Designing a minibinder against an S-protein homolog from Sapindales

The binder covers a patch of strands and neighbouring loops on its target, an S-protein homolog from Sapindales. This surface offers exposed backbone along a strand, with aromatic, aliphatic and charged side chains nearby.

Target sequence: MTNPWLSSFLLFLALASCYVAQKPSSASSSHDENRIIRFNYKIHVINGFKTNKNPLIIHCYSNHDDLGEHTLWMNGEFKFHFRLSMIEETRFWCDWTWGTKKKSTDVFNMAVEYHNCFPTGNCFWKTAENGIYFSNDNTNWVKRYLWPFDHVN

Starting binder, 63 residues: MRSLLRRLLYALFGPGIWYEITIPPDPDNPDSPGRTYRYRRFFDPDGEPVYRLVREEVRRPAR

The predicted pose of the binder on its target:
């Protein structure tokens, strides 16, 4: 008697059991840069505008979660923590608004931020007048996006 | 979907989401405190995520 569903189900259970039973082992001799596996990440959204003429309105989502709309005044921060999903790709995106400046973009996906944020477990996104900046250590910044309203599209 | 299997898989392998909002000290009053509010995800009876305040932290001004 052949039952391919049963075989597939048993394989999933075996893989899940192996994964769950995996014991953490740390051979780190210094910082987290030697880490082989990282499942926990934090996304930081920071209002880096130099004026409170407008607040930053931030609204972030995943396929299963609506993190709500939040108002950040100058230097305010919205931070969220998550663990990578074991059953689908992990993706978070945000809608950003500062007065007439608006942008919608990913703040985490498995193609880009997974790799860029892996060494620290952190993705920092700082908004400013001339664009949106990214860092994985809150120190070294790269401008990733421009505000699209300033250029007619 | 509200199946027991989906709920178990999400509990075991889903994201453990929490978020924080940090309000910095008033720049015009350096003695004012910073504040951090932490929210965790809960599920309502329909299985939809709901975020509830679970911690407030008041931070002393930097020296």
């Amino acid at each position: 008697m052949t039952n391919p569903w049963l075989s597939s189900f048993l394989l999933f259970l075996a893989l899940a059991s192996c994964y769950v039973a995996q014991k953490p082992s740390s051979a780190s001799s210094s910082h987290d840069e030697n880490r082989i596996i990282r499942f926990n990440y934090k996304i930081h959204v920071i209002n880096g505008f130099k004026t409170n003429k407008n607040p930053l309105i931030i609204h972030c989502y995943s396929n299963h979660d609506d993190l709500g709309e939040h108002t950040l005044w100058m230097n305010g921060e919205f931070k969220f923590h998550f663990r990578l999903s074991m059953i689908e790709e992990t993706r978070f995106w945000c809608d950003w608004t500062w007065g007439t400046k608006k942008k919608s973009t990913d703040v985490f996906n498995m193609a880009v931020e997974y790799h860029n944020c892996f060494p620290t477990g952190n993705c920092f996104w700082k908004t400013a007048e001339n664009g949106i900046y990214f860092s994985n250590d809150n120190t070294n910044w790269v401008k990733r996006y421009l505000w699209p309203f300033d250029h007619v599209n | 979907m509200r199946s027991l299997l989906r709920r178990l898989l999400y509990a075991l392998f889903g994201p453990g989401i929490w978020y924080e909002i940090t309000i910095p000290p008033d720049p015009d009053n350096p003695d004012s405190p910073g504040r951090t509010y932490r929210y965790r995800r809960f599920f309502d009876p329909d299985g939809e995520p709901v975020y509830r305040l679970v911690r407030e932290e008041v931070r002393r001004p930097a020296r």

All structures and outcomes here come from computed models of the complex, and none is measured. Each candidate makes swaps in the parent, the best binder so far. Residues belong to the binder unless marked as the target's.

What happens with Y10V in the helix and E20L in the first strand?

Result: The pair is expected to hurt binding, so the starting design remains the parent. Y10 hydrogen-bonds to target D65, while E20 pairs its backbone with target K79 and forms a salt bridge to it. Neither new side chain can make polar bonds. The binder shifts position, leaving V10 without a lasting partner and L20 just grazing target N116.

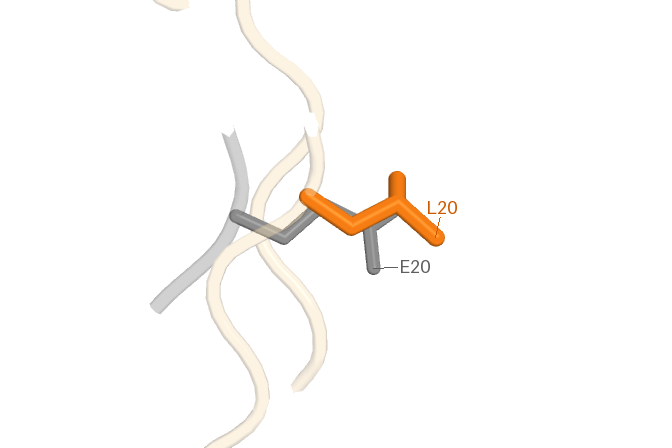
E20L with the old binder laid onto the new pose, the old side chain gray and the new orange; target residues, blue elsewhere, are too distant to draw. These views use one predicted model apiece and draw its polar contacts as dashes; the discussion ignores those that don't recur across predictions.

How do Y19Q and E20V, both in the first strand, fare?

Result: They are expected to hurt badly. Y19 rests against target H70, F78 and F80, a ring-rich patch that polar glutamine probably suits poorly, and valine lacks the charge that pairs with target K79. The candidate cannot be placed reliably, so its own contacts are unknown.

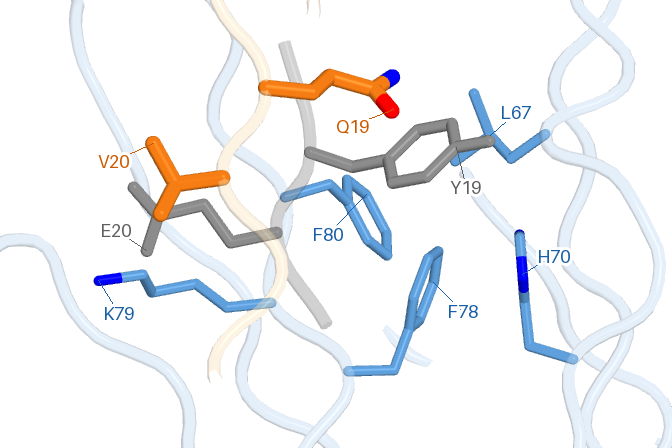
Y19Q and E20V laid onto the parent's pose, with target L67, H70, F78, K79 and F80.

What about I17H, in the loop after the helix, with I21A in the first strand?

Result: This is expected to hurt a great deal. In the parent, I17 lies against target D65 and F92, and I21 against target H70. No dependable complex emerges, perhaps because one nonpolar side chain turns polar while the other shrinks.

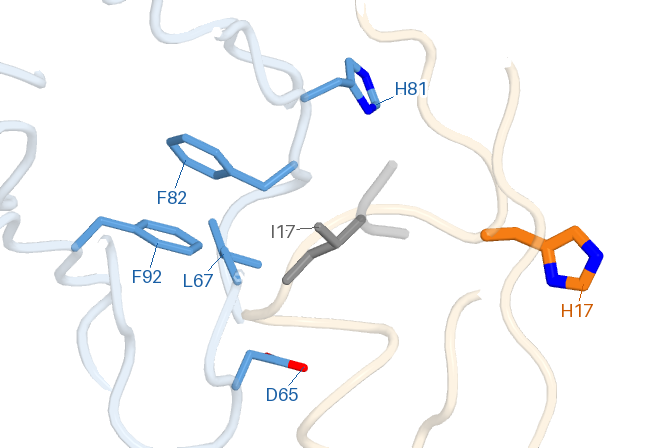
I17H laid onto the parent's pose, with target D65, L67, H81, F82 and F92.

What follows from E20D with P24R, in the loop after the first strand?

Result: The swaps are expected to hurt severely, and the binder's position becomes uncertain. Aspartate keeps the charge of E20 but has less reach toward target K79. Arginine replaces a rigid proline that sits against target N75 and G76. Either change could be responsible.

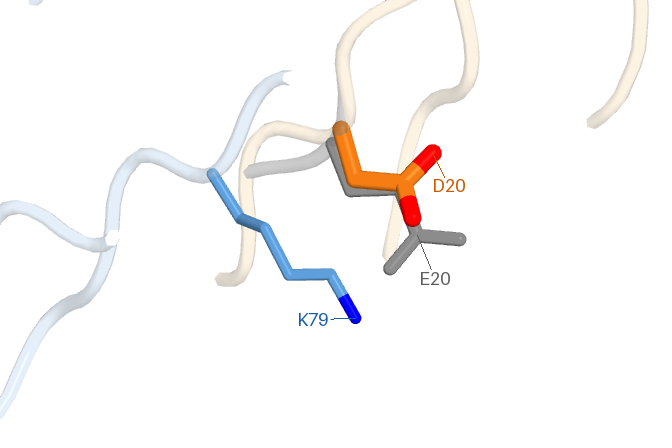
E20D beside target K79.

How does the binder respond to F13V in the helix and I17K in the following loop?

Result: These are expected to hurt greatly, with no trustworthy placement. Valine removes the ring that meets target M86, and lysine brings a charge beside target F92. Target D65 might attract that lysine, but any such benefit appears insufficient.

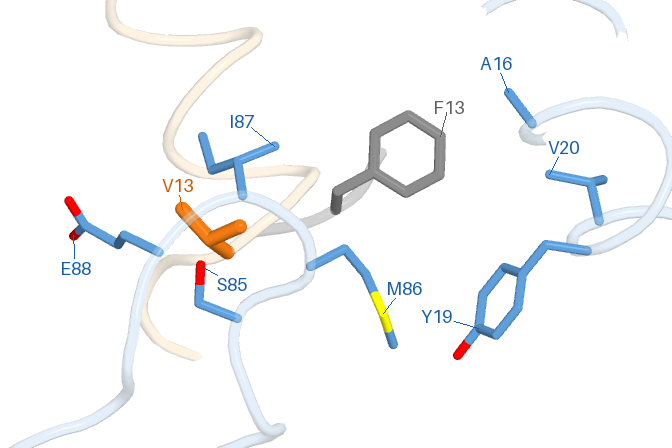
F13V laid onto the parent's pose, with target A16, Y19, V20 and S85 through E88.

What do E20F and Y51G, in the first and third strands, do?

Result: Together they are expected to hurt badly. Phenylalanine cannot form the salt bridge to target K79, and glycine removes the side chain that hydrogen-bonds to target D65 and leans on target L67. Glycine may also loosen the strand, though the model is too uncertain to show new contacts.

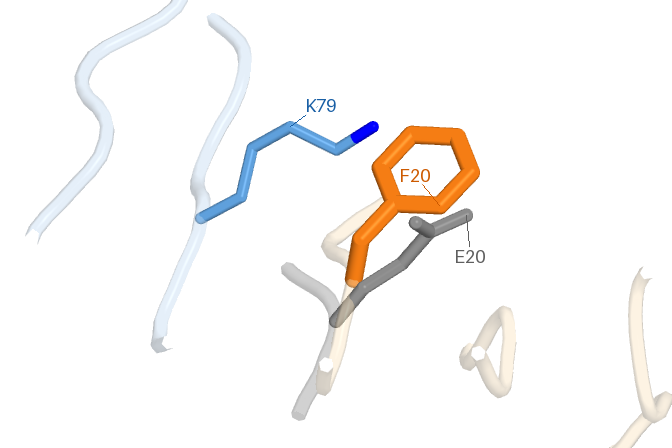
E20F laid onto the parent's pose, beside target K79.

Where do Y19R and R41M, in the first and second strands, lead?

Result: They are expected to hurt heavily, leaving no credible arrangement. Methionine gives up the salt bridge from R41 to target D65. Arginine, like glutamine earlier, puts a strongly polar group where Y19 meets target F78 and F80, a likely mismatch.

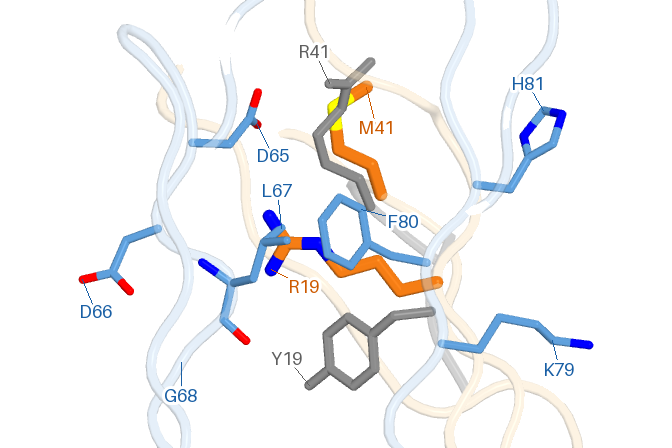
Y19R and R41M laid onto the parent's pose, with target D65 through G68 and K79 through H81.

What is the effect of W18L and I21Y in the first strand?

Result: This pair is expected to hurt a great deal. W18 lies against target K42, K79 and H81 and hydrogen-bonds to the last. Leucine offers less surface and no polar group, while tyrosine may crowd target H70. Without a reliable complex, both explanations are tentative.

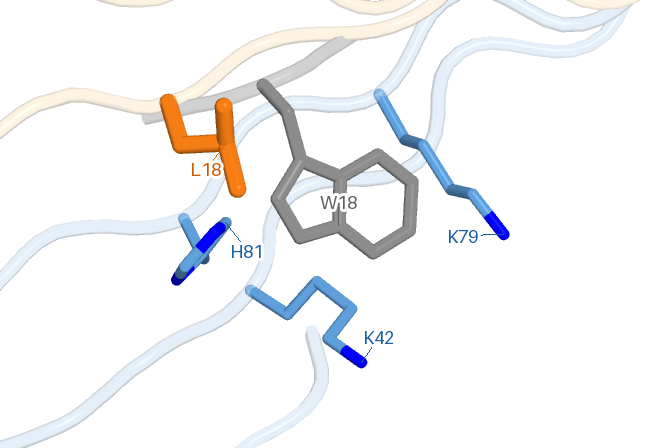
W18L with target K42, K79 and H81.

What comes of Y19I and I23N in the same strand?

Result: The swaps are expected to help, and this candidate becomes the parent. I19 keeps the contact with target F78 and trades target H70 and F80 for target L67, suggesting that a nonpolar side chain serves here without a ring. I23 has no consistent partner, whereas N23 hydrogen-bonds to the backbone of target T71 and W73 and rests against the latter. Its amide, both donor and acceptor, suits exposed backbone.

Elsewhere, I17, I21 and P27 gain contacts with target L67, F78 and M74 respectively, while W18 leaves target K42 and P24 leaves target G76. Neither swap can be credited alone.

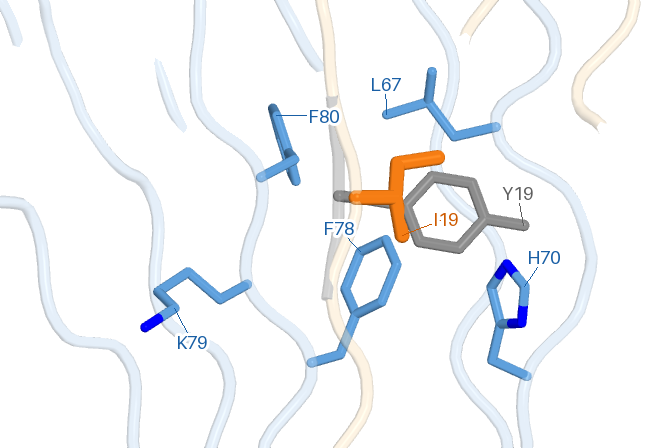
Y19I with target L67, H70, F78, K79 and F80.

How do P15H, in the loop after the helix, and W18H in the first strand fare?

Result: They are expected to help, and both carry forward into the new parent. P15 only rests against target S85. H15 keeps that contact, reaches target T90 and F92, and hydrogen-bonds to the backbone of target R83 through both backbone and side chain. Unlike proline, histidine has a backbone NH to donate, which may contribute.

H18 retains backbone pairing with target H81 but drops tryptophan's other contacts there. Also lost are the R41 salt bridge and P49 contact with target D65, and the backbone bond from F13 to target M86. The gains apparently outweigh these losses.

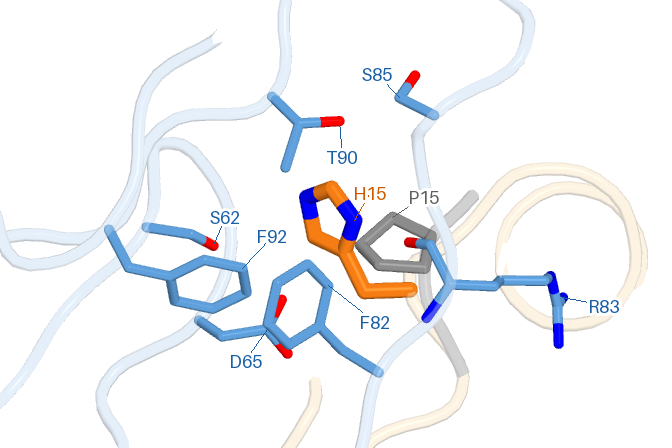
P15H with target S62, D65, F82, R83, S85, T90 and F92.

What happens with A11E in the helix and P27R in the loop after the first strand?

Result: This is expected to hurt severely. The backbone of A11 hydrogen-bonds to target R83, but E11 only brushes that residue despite its opposite charge. R27 loses proline's contact with target M74, and the salt bridge from E20 to target K79 also disappears.

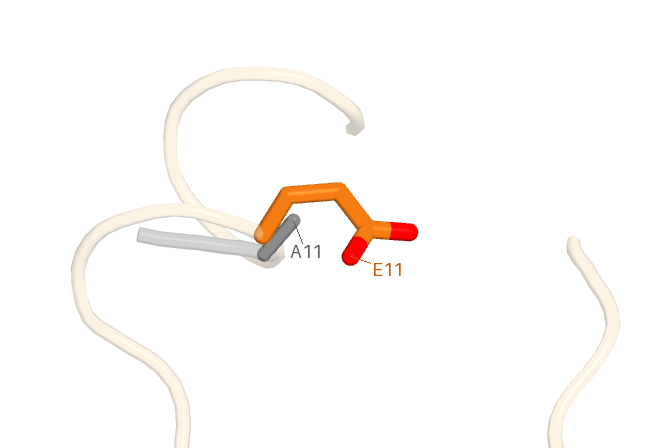
A11E with the old binder laid onto the new pose and no target residue near enough to draw.

What about E20W with Y39N in the second strand?

Result: The pair is expected to hurt greatly. W20 keeps the backbone pairing and lies against target K79 and H81, but has no salt bridge. N39 hardly reaches target H70, where tyrosine rests. N23 and P27 stop packing against target W73 and M74, and a new contact from F13 to target M86 apparently cannot compensate.

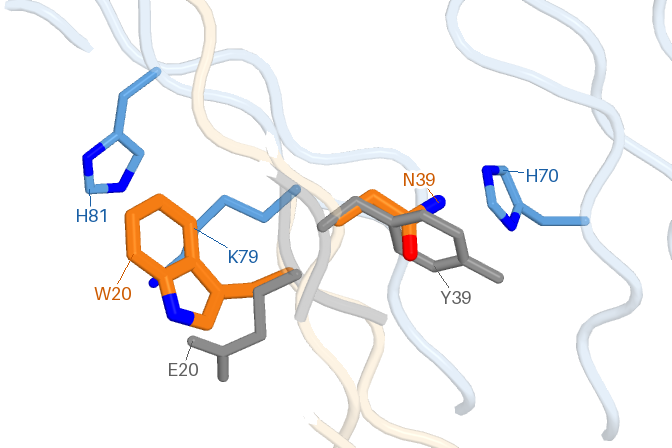
E20W and Y39N with the old binder laid onto the new pose, beside target H70, K79 and H81.

What follows when I17K in the loop is paired with I21W in the first strand?

Result: The combination is expected to hurt heavily. I17 now nestles against target D65, L67, F80 and F92, a mostly nonpolar site that probably resists a charge. Tryptophan may be too bulky where I21 meets target H70 and F78. The binder's placement is too doubtful to check either idea.

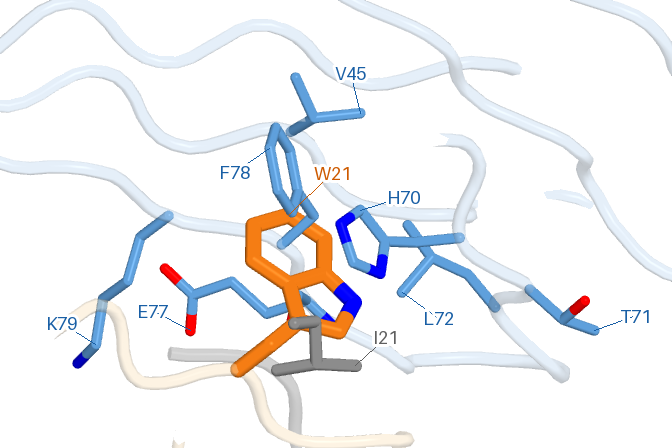
I21W laid onto the parent's pose, with target V45, H70 through L72 and E77 through K79.

What do E20A and T22S in the first strand do?

Result: They are expected to hurt badly. Backbone pairing with target K79 and E77 survives, but alanine loses both the salt bridge and the packing against that lysine, and Y51 parts from target D66. This suggests that the glutamate side chain matters, although serine's weaker preference for strands could contribute.

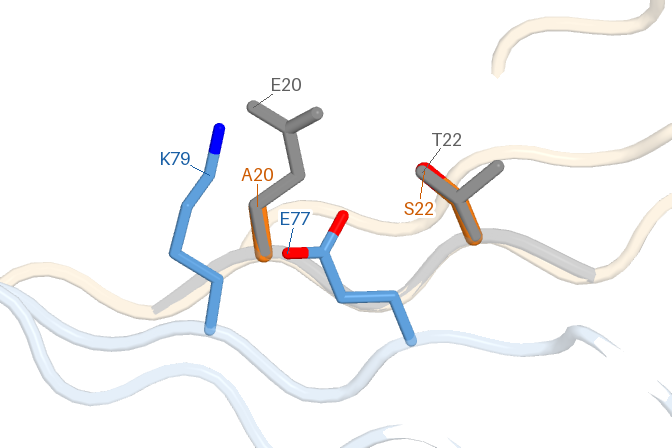
E20A and T22S with target E77 and K79.

How do F13M in the helix and N23M in the first strand fare?

Result: These swaps are expected to hurt. M13 lies against target I87, as phenylalanine does. M23 meets target L72 but gives up the hydrogen bonds to the backbone of target T71 and W73, making the lost amide the likelier cause.

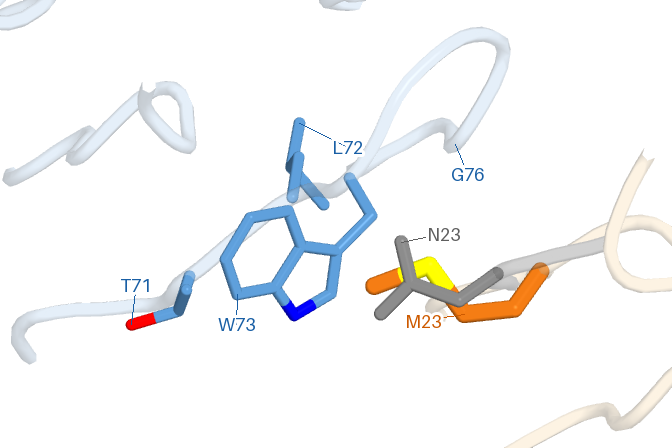
N23M with target T71, L72, W73 and G76.

What comes of N23H and P24R, where the first strand runs into a loop?

Result: The pair is expected to hurt severely, and no reliable complex emerges. Histidine may not reproduce asparagine's bonds to target T71 and W73, and arginine again replaces the proline beside target N75, possibly loosening the loop.

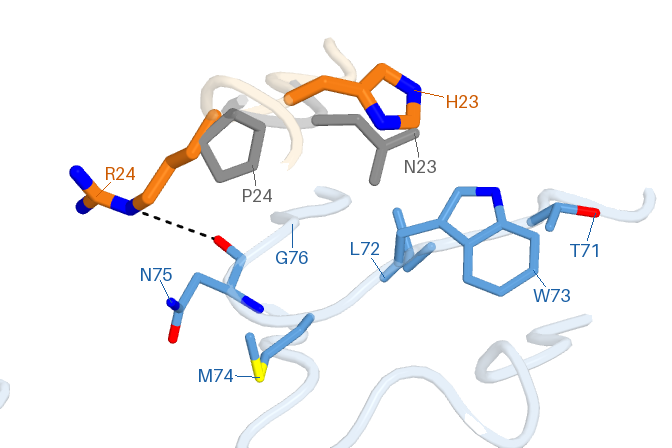
N23H and P24R with target T71 through G76.

The best design overall carries P15H, W18H, Y19I and I23N. Together these are expected to help greatly compared with the starting binder, and the interface is modelled with confidence.

Final binder: MRSLLRRLLYALFGHGIHIEITNPPDPDNPDSPGRTYRYRRFFDPDGEPVYRLVREEVRRPAR

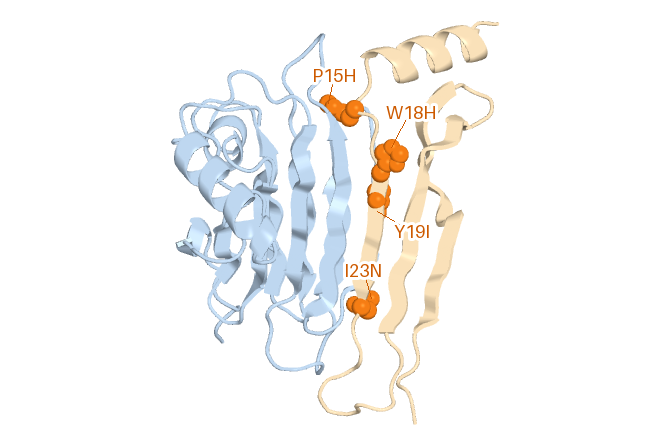
The final complex, with the target pale blue, the binder pale orange and the side chains that differ from the start as orange spheres.

The predictions favor a binder whose first strand pairs with the target's backbone, joining H18, E20 and T22 to target H81, K79 and E77. At either end, they favor side chains that hydrogen-bond to more backbone: histidine at 15 for target R83, and asparagine at 23 for target T71 and W73. In between, medium-sized nonpolar side chains at 17, 19 and 21 cover target L67, F78, F80 and F92, while glutamate at 20 matches target K79. Tyrosines at 10 and 51 hydrogen-bond to target D65, and another at 39 rests against target H70.

Because every swap comes in a pair, preferences at single positions remain inferences. With that caution, the predictions favor keeping E20, N23, those tyrosines and the prolines at 24 and 27, and avoiding polar or charged side chains at 17 and 19 and very small or bulky aromatic ones at 21.